# Fitting an antibody Fv to a charged helical surface

A surface that mixes charged and nonpolar side chains poses an awkward chemical problem. A binder must cover the hydrocarbon while supplying partners for any polar groups it takes out of water. The target here, a transcriptional regulator, presented such a surface: a largely helical stretch in which lysines and acidic residues lay close to leucines and an isoleucine.

Target sequence: MAKRNLHSVLFPKQRKILTHFGEDLLLATKQRGLTKKMLCERTGFDHKTVNKVFAGDPGVAIGTYLKIMAVLGMESNFSEVAAHDELGIKLQNIKLLEGSK

Starting Fv: VH: DVQLQESGPSLVKPSQTLSLTCSVTGDDVDVMRLSWIRKFPGNRLEYMGYVNPVGGTTYNPSLKSRISITRDTSKNQYYLDLNSVTTEDTATYYCANFRLDYWGQGTLVTVSA VL: DIVLTQSPATLSVTPGNSVSLSCRASQSVNEVLHWYQQKSHESPRLLIKFADELMSGIPSRFSGSGSGTDFTLSINSVETEDFGMYFCQQDLGPVPTFGGGTKLEIK

Folding the sequences together gives this model.
């Protein structure tokens, strides 16, 4: 049975964000003198999975990305990904003003 | 299909601020990371810095006290300000994406009294 | 700063011959070295990233090799459109740096 891709399609802007993420991880890997083989050994992932991470593949599990980042010593960067929510602060401020009516 | 175009004055006097604009078409400024690079007479290239999609910057330490890179997402534009210029700042200035695989055409800025 | 030294400064070649351009780093940059071409009145063009990865759309006569401190850009059977400046660039350190360039010109 062929897998449908309708539920995993990203808009071009969203896909670019993930592509940049994968490229950044590849650069960080190379900057540390690590090889794809060493990443596979340390994470337990196969080469296909690591290649998908470097491509920013949206079908790769988020935990897979995090484990690669952990090998790179970058896992703490992930803890802040959703912590700075300027839009949410602005929306909450609007809600508070409307509620004072 | 990304296009980058530098614009600004071609002549700046010493001690003034050099101010350049990079206009972007064919890409989302909201996700773009934009770099500035300059090429001195004699073909020496110097990476100056970049700005990320949320306005965070990283600058070459040699320029840190003089450089500012900013953006205006409503205009799809990025800006370079270099303060207190000298004749040694005469160069062709380029904007490029973070990976340096898309470059503008460059604009020559001469610093002269 | 990591200094990249390119040699020779100028390389004269008859079209159809092959050439090699050298880039030497002052300290190891692992494989994080990229090659650019800049023709007269054009912007720089990325040819090769990470020492040996040919960019999409770049002719297969271009190739790169090396790691650590010694890197080579090779052009097999130079064509007339290949004349211009060639730069190497490292991206290991916190600030990218470029080599001084090699001018490839017709002999």
């Amino acid at each position: 049975m062929a897998k449908r891709n309708l539920h995993s399609v990203l808009f071009p802007k969203q896909r670019k964000i993930l592509t940049h993420f994968g490229e950044d991880l590849l650069l960080a890997t190379k900057q540390r003198g690590l090889t794809k083989k060493m990443l596979c050994e340390r994470t337990g992932f196969d080469h296909k999975t690591v290649n998908k991470v470097f491509a920013g593949d949206p079908g790769v599990a988020i935990g897979t990305y995090l484990k690669i980042m952990a090998v790179l010593g970058m896992e703490s960067n992930f803890s802040e990904v959703a912590a700075h929510d300027e839009l949410g602060i602005k929306l909450q401020n609007i809600k508070l003003l409307e509620g004072s009516k | 299909d990304v296009q980058l175009q530098e614009s600004g004055p071609s002549l700046v006097k010493p001690s003034q601020t050099l101010s350049l604009t990079c206009s972007v078409t064919g890409d989302d400024v909201d996700v773009m990371r934009l770099s500035w690079i300059r090429k001195f007479p004699g073909n020496r290239l110097e990476y100056m810095g970049y700005v990320n999609p949320v306005g965070g910057t990283t600058y070459n330490p040699s320029l840190k006290s003089r450089i500012s890179i900013t953006r205006d997402t409503s205009k799809n534009q990025y800006y370079l300000d270099l303060n207190s210029v000298t004749t040694e700042d005469t160069a062709t200035y380029y904007c490029a994406n973070f990976r340096l695989d898309y470059w503008g055409q460059g604009t020559l800025v001469t610093v002269s009294a | 700063d990591i200094v990249l030294t390119q040699s020779p400064a100028t390389l004269s070649v008859t079209p159809g011959n092959s050439v090699s351009l050298s880039c030497r780093a002052s300290q190891s940059v692992n494989e994080v070295l990229h090659w650019y071409q800049q023709k007269s009145h054009e912007s720089p063009r990325l040819l090769i990233k990470f020492a040996d990865e040919l960019m999409s759309g770049i002719p297969s006569r271009f190739s790169g090799s090396g790691s650590g401190t010694d890197f080579t850009l090779s052009i097999n059977s130079v064509e007339t459109e290949d004349f211009g400046m060639y730069f190497c660039q490292q991206d290991l350190g916190p600030v990218p740096t470029f080599g001084g360039g090699t001018k490839l010109e017709i002999k």

All structures and binding changes described here were computed, and none was measured in the laboratory. Residues are numbered sequentially along each chain, not by an antibody convention, and VH or VL marks those of the binder. Each variant was made from, and compared with, the best design up to that point, called the parent sequence.

## CDR-H1 opposite target His20 and Asp24

The first variant changed VH arginine 33 to asparagine, and the predicted effect was strongly negative. In the parent, VH Arg33 lay against target His20 and formed a salt bridge with target Asp24. The variant could not be placed reliably on the target. Asparagine is short and neutral, so it probably lacked both the reach and the charge for this role.

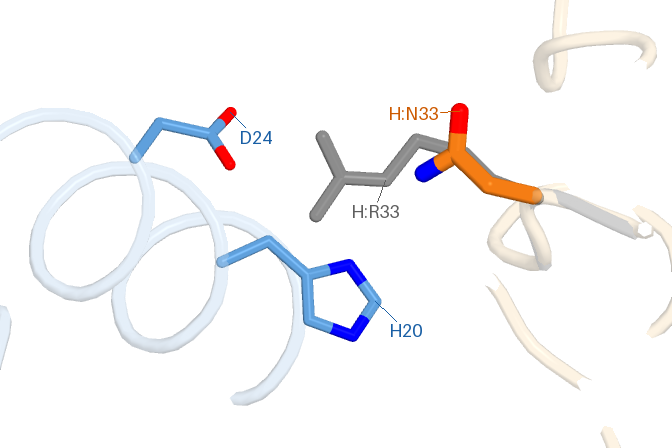
VH arginine 33 to asparagine, overlaid on the parent pose near target His20 and Asp24, with the old side chain gray, the new one orange and target residues blue. These views use one predicted model apiece and draw its polar contacts as dashes; the description keeps to bonds found in a majority of the models.

Combining VH aspartate 27 to serine with VH arginine 33 to isoleucine gave a much poorer predicted binder. The pair removed the charges that had paired with target Lys16 and Asp24, respectively, and no dependable complex emerged. Isoleucine offers nothing to a carboxylate, but the loss could not be divided between the replacements.

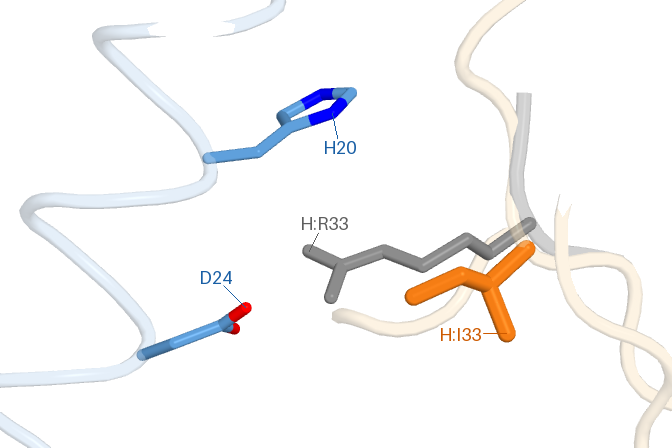
VH arginine 33 to isoleucine, overlaid on the parent pose beside target His20 and Asp24.

VH arginine 33 to tryptophan was predicted to be highly deleterious. An indole ring can in principle stack with a histidine such as target His20, but it cannot form a salt bridge with target Asp24. The binding mode was again uncertain, suggesting that bulk was no substitute for the guanidinium group.

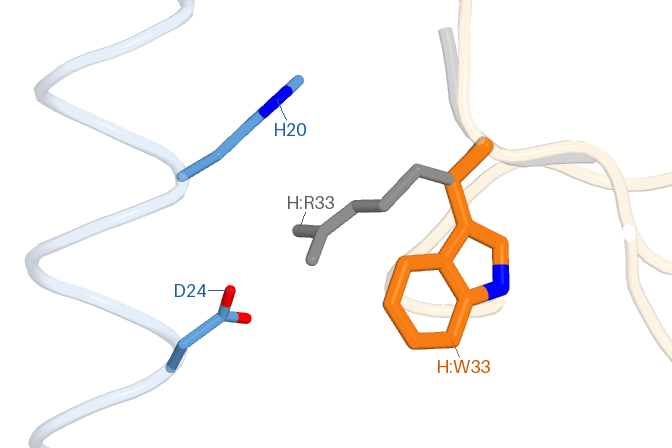
VH arginine 33 to tryptophan, superimposed on the parent pose with target His20 and Asp24.

## The leucine patch and the lysines

A variant carrying VL glutamate 31 to glutamine and VL phenylalanine 50 to leucine was expected to be a far weaker binder. VL Glu31, in CDR-L1, had formed a salt bridge with target Lys30, while VL Phe50, in CDR-L2, had covered target Leu26, Leu27 and Lys30. With the charge and the ring both gone, no trustworthy pose was found, and either loss might have been responsible.

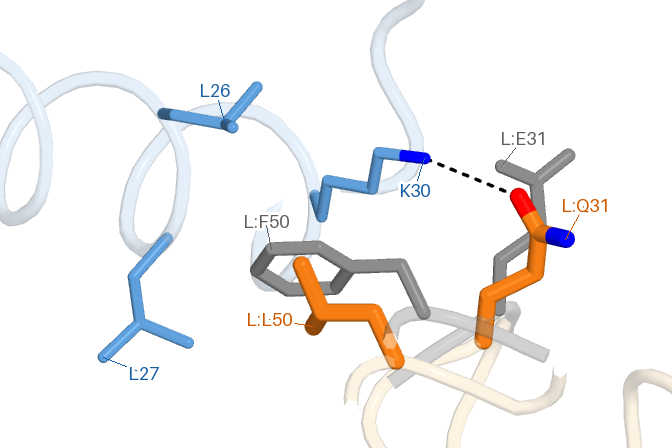
VL phenylalanine 50 to leucine and VL glutamate 31 to glutamine, with target Leu26, Leu27 and Lys30.

For VH valine 31 to tyrosine, the predicted effect was negative. The tyrosine touched target Lys13 and Ile17, as the valine had, but nearby VH Arg33 lost its contact with target His20. The larger ring may have disturbed the seating of CDR-H1 without finding a new partner.

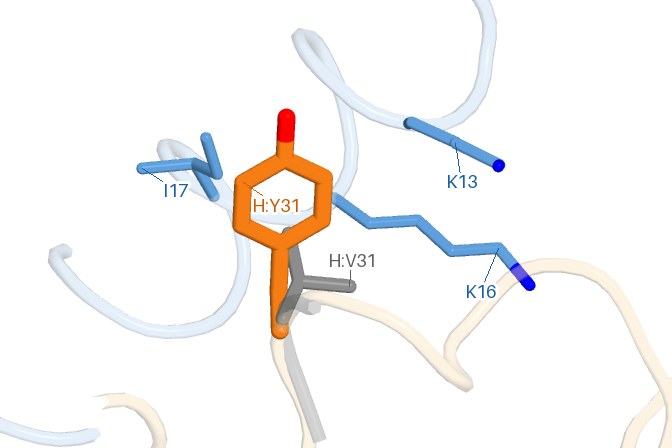
VH valine 31 to tyrosine beside target Lys13, Lys16 and Ile17.

VL glutamate 53 to tryptophan was predicted to be neutral. The glutamate, in CDR-L2, had only grazed target Lys30, whereas the indole rested against both that lysine and target Leu26. Meanwhile VH Arg99, in CDR-H3, lost its packing and its backbone hydrogen bond with target Glu23. The gain and the loss may have cancelled, and the parent sequence was retained.

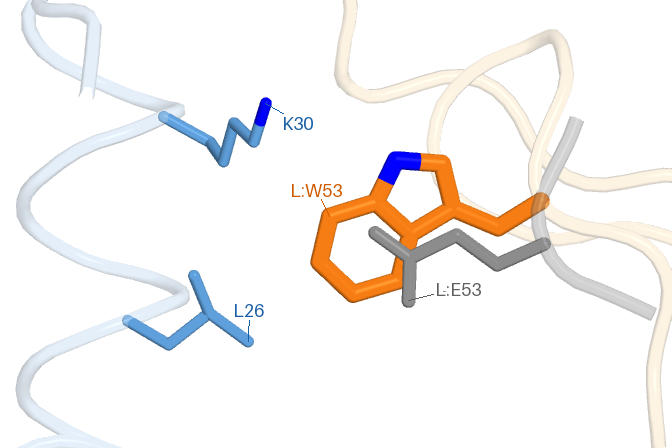
VL glutamate 53 to tryptophan beside target Leu26 and Lys30.

VH valine 31 to tyrosine, now together with VL glutamate 53 to tyrosine, produced a far poorer predicted binder. The position of the Fv became too uncertain for contacts to be assigned. The VH replacement had been unfavorable alone, and the VL tyrosine appeared to deepen the loss, although it was never examined separately.

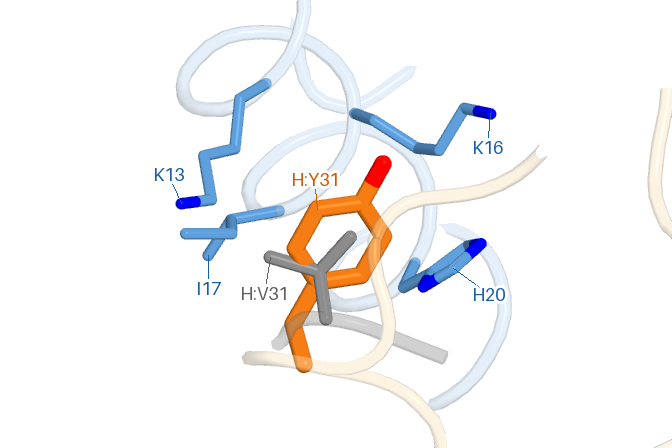
VH valine 31 to tyrosine with target Lys13, Lys16, Ile17 and His20.

On its own, VL phenylalanine 50 to leucine had a large negative predicted effect. No reliable complex was obtained, so this replacement was enough to account for the earlier result with VL Gln31. Leucine is hydrophobic too, but it probably could not span target Leu26, Leu27 and the hydrocarbon stem of Lys30 as the broad, flat ring had.

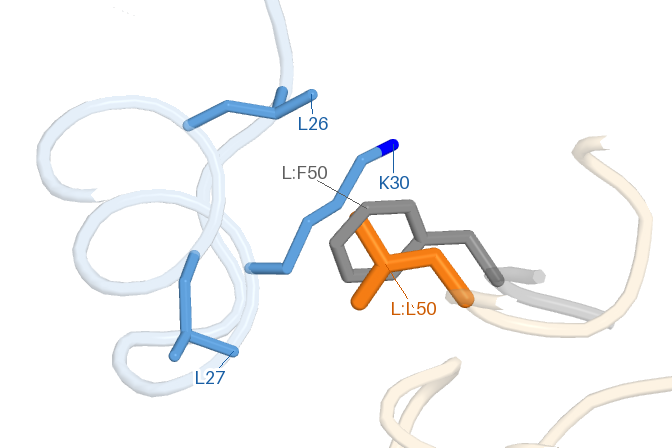
VL phenylalanine 50 to leucine opposite target Leu26, Leu27 and Lys30.

The variant with VL glutamate 31 to proline was expected to be a weaker binder. Proline still touched target Lys30 but could not keep the salt bridge. In addition, VL Asn30 lost its hydrogen bond to the backbone of target Gln31, and VH Arg33 parted from target His20. Beyond removing a charge, the rigid ring may have altered the shape of CDR-L1.

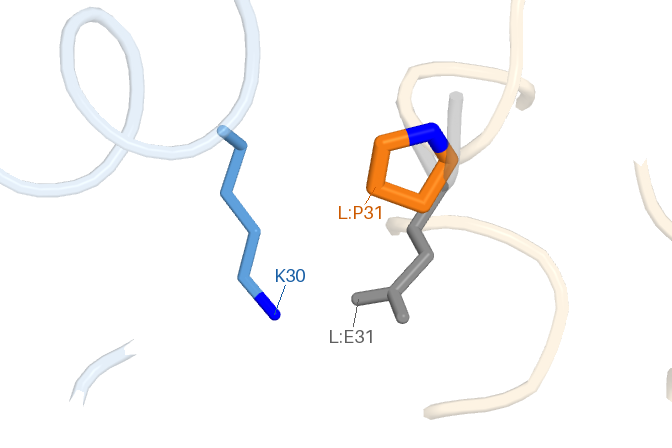
VL glutamate 31 to proline next to target Lys30.

## Polar side chains of the CDR loops

VH aspartate 28 to glycine made no appreciable difference to predicted binding, and it was not carried forward. The aspartate had lain against target Lys13, while the glycine merely brushed target Lys16. The salt bridges from VH Asp27 to target Lys16 and from VH Asp30 to target Lys13 disappeared, as did the hydrogen bond from VH Arg99 to the backbone of target Glu23. VH Val31 gained a contact with target His20. Such tolerance suggested that the acidic residues of CDR-H1 contributed less than their salt bridges implied.

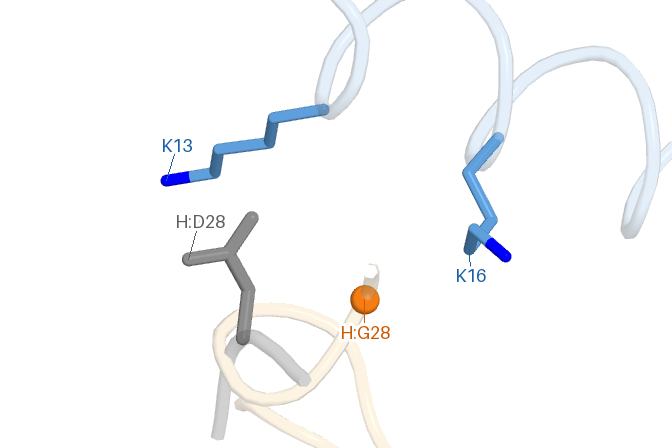
VH aspartate 28 to glycine near target Lys13 and Lys16.

The pairing of VH arginine 33 to lysine with VL glutamate 53 to methionine was predicted to be severely deleterious. The methionine reached target Leu26, but the lysine made no lasting contact, and the Fv shifted. VH Arg99 moved against target His20 and hydrogen-bonded to its backbone, while VH Asp30 lost its salt bridge to target Lys13 and VH Val31 left target Lys13 and Ile17. The two replacements were not separated, but the pattern at VH position 33 suggested a need for arginine's long reach and planar head as well as its charge.

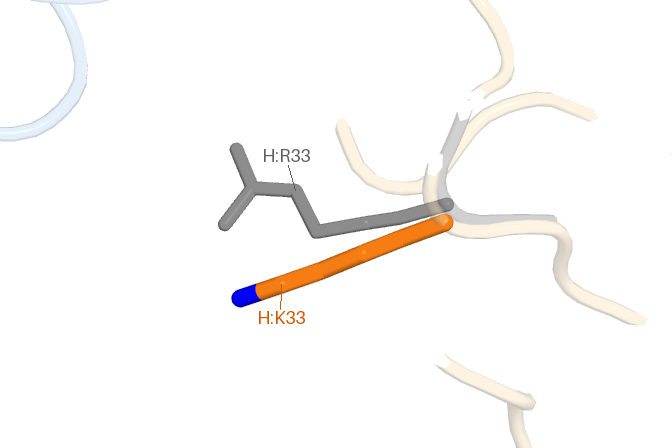
VH arginine 33 to lysine, with the parent laid onto the variant's pose and no target residue near enough to be drawn.

With VL asparagine 30 to glutamine, the Fv was expected to be a much weaker binder. The asparagine had hydrogen-bonded to the backbone of target Gln31, and the variant had no well-defined pose. Glutamine carries the same amide on a side chain one carbon longer. Because a backbone partner has little freedom to move, the extra length probably spoiled the geometry.

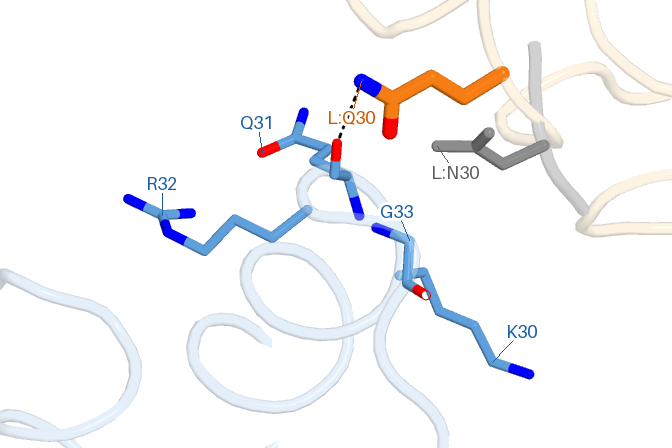
VL asparagine 30 to glutamine beside target Lys30, Gln31, Arg32 and Gly33.

VH aspartate 30 to serine, made together with VH phenylalanine 98 to leucine, gave a better predicted binder. The serine exchanged the salt bridge with target Lys13 for a hydrogen bond. In CDR-H3, the phenylalanine had made only a glancing contact with target Asp24, and the leucine made no persistent one. VH Arg99 also lost its contacts with target Glu23. These changes did not readily explain the gain, and neither replacement could be credited alone. Both entered the parent sequence.

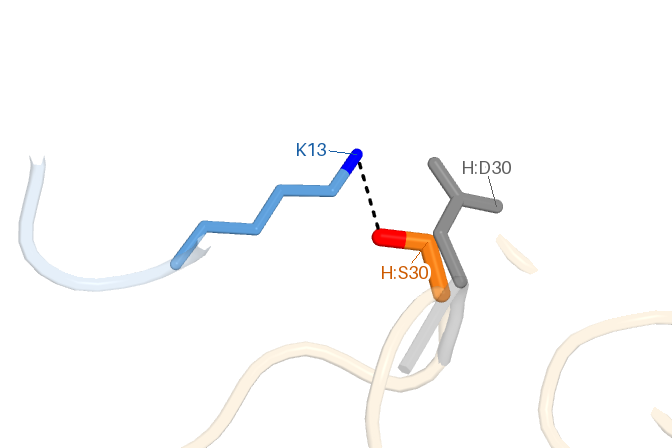
VH aspartate 30 to serine next to target Lys13.

## Around target Lys30 and Gln31

The predicted effect of VL leucine 92 to phenylalanine plus VL glycine 93 to serine was negligible. In CDR-L3, the phenylalanine lay against target Gln31 much as the leucine had, and neither glycine nor serine engaged the target consistently. A larger nonpolar group apparently had little more to offer a polar neighbor, and the pair was not kept.

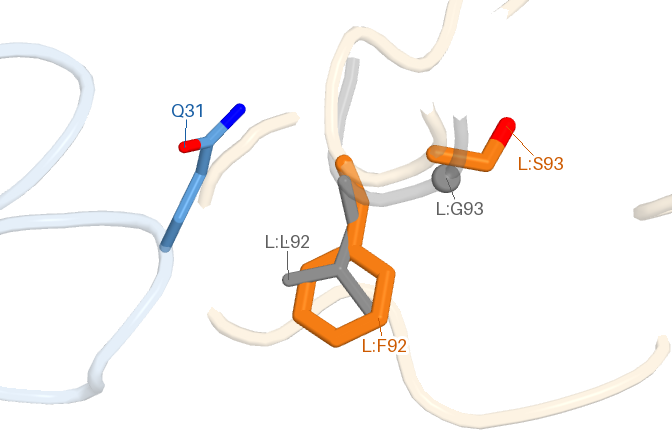
VL leucine 92 to phenylalanine and VL glycine 93 to serine, with target Gln31.

VH serine 30 to alanine combined with VL glutamate 31 to aspartate was predicted to be deleterious. Lacking a hydroxyl, the alanine lost the hydrogen bond to target Lys13 and scarcely reached it. The aspartate kept the salt bridge with target Lys30 and lay against that residue, and VL Asn30 gained a hydrogen bond to its backbone. However, VL Glu53 lost a salt bridge that it had made to the same lysine in the current parent. The cost could have come from the missing hydroxyl, the shorter acid or both.

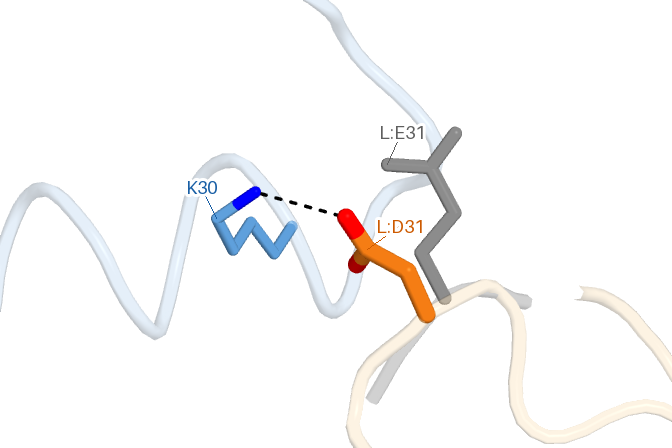
VL glutamate 31 to aspartate beside target Lys30.

VL leucine 92 to glutamine yielded a variant expected to be a stronger binder. The glutamine preserved the leucine's packing against target Gln31 and added a hydrogen bond to that residue's backbone. This polar contact, which neither leucine nor phenylalanine could supply through its side chain, was the likely source of the gain. The replacement was retained.

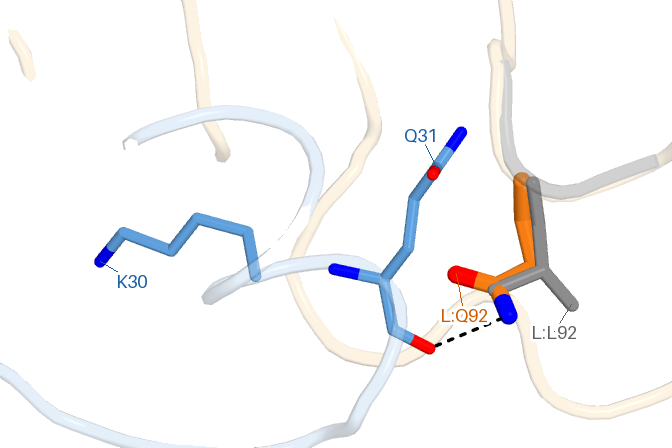
VL leucine 92 to glutamine with target Lys30 and Gln31.

## The interface as a whole

The best design carried VH aspartate 30 to serine, VH phenylalanine 98 to leucine and VL leucine 92 to glutamine. It was a far better predicted binder than the starting Fv, and its interface was modelled with confidence.

Final Fv: VH: DVQLQESGPSLVKPSQTLSLTCSVTGDDVSVMRLSWIRKFPGNRLEYMGYVNPVGGTTYNPSLKSRISITRDTSKNQYYLDLNSVTTEDTATYYCANLRLDYWGQGTLVTVSA VL: DIVLTQSPATLSVTPGNSVSLSCRASQSVNEVLHWYQQKSHESPRLLIKFADELMSGIPSRFSGSGSGTDFTLSINSVETEDFGMYFCQQDQGPVPTFGGGTKLEIK

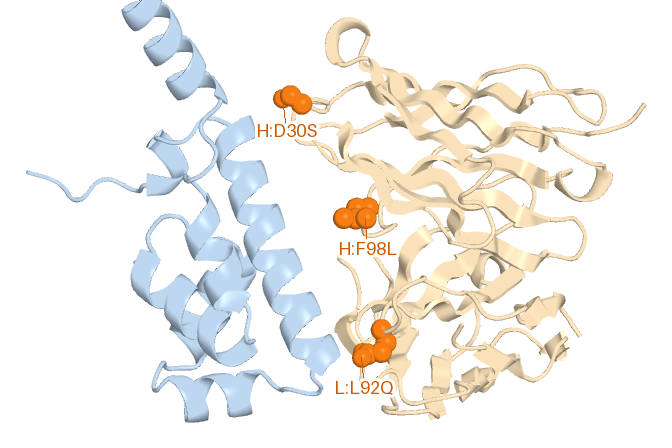
The final complex, with the target pale blue, the binder pale orange and the side chains that differ from the start shown as orange spheres.

The predictions favored arginine at VH position 33, lying against target His20 and pairing with target Asp24. VH Arg99 shared that aspartate and also contacted target Leu27. The patch formed by target Leu26, Leu27 and Lys30 called for the aromatic ring of VL Phe50, with VL Val32 alongside and VL Glu31 meeting the lysine's charge. Around target Gln31, hydrogen bonds of suitable reach were preferred, from the amides of VL Asn30 and VL Gln92 and the backbone of VL Asp91. Near target Lys13, Lys16 and Ile17, the best model used a compact VH Val31, a hydroxyl at VH Ser30 and an acid at VH Asp27, although salt bridges there seemed less critical.

The predictions argued against replacing VH Arg33, reducing VL Phe50 to leucine, lengthening VL Asn30, or placing tyrosine at VH position 31 or proline at VL position 31. Added aromatic bulk at VL positions 53 and 92 brought no predicted benefit. What they favored on this surface was a close match of side-chain length and shape, even where a replacement looked chemically conservative.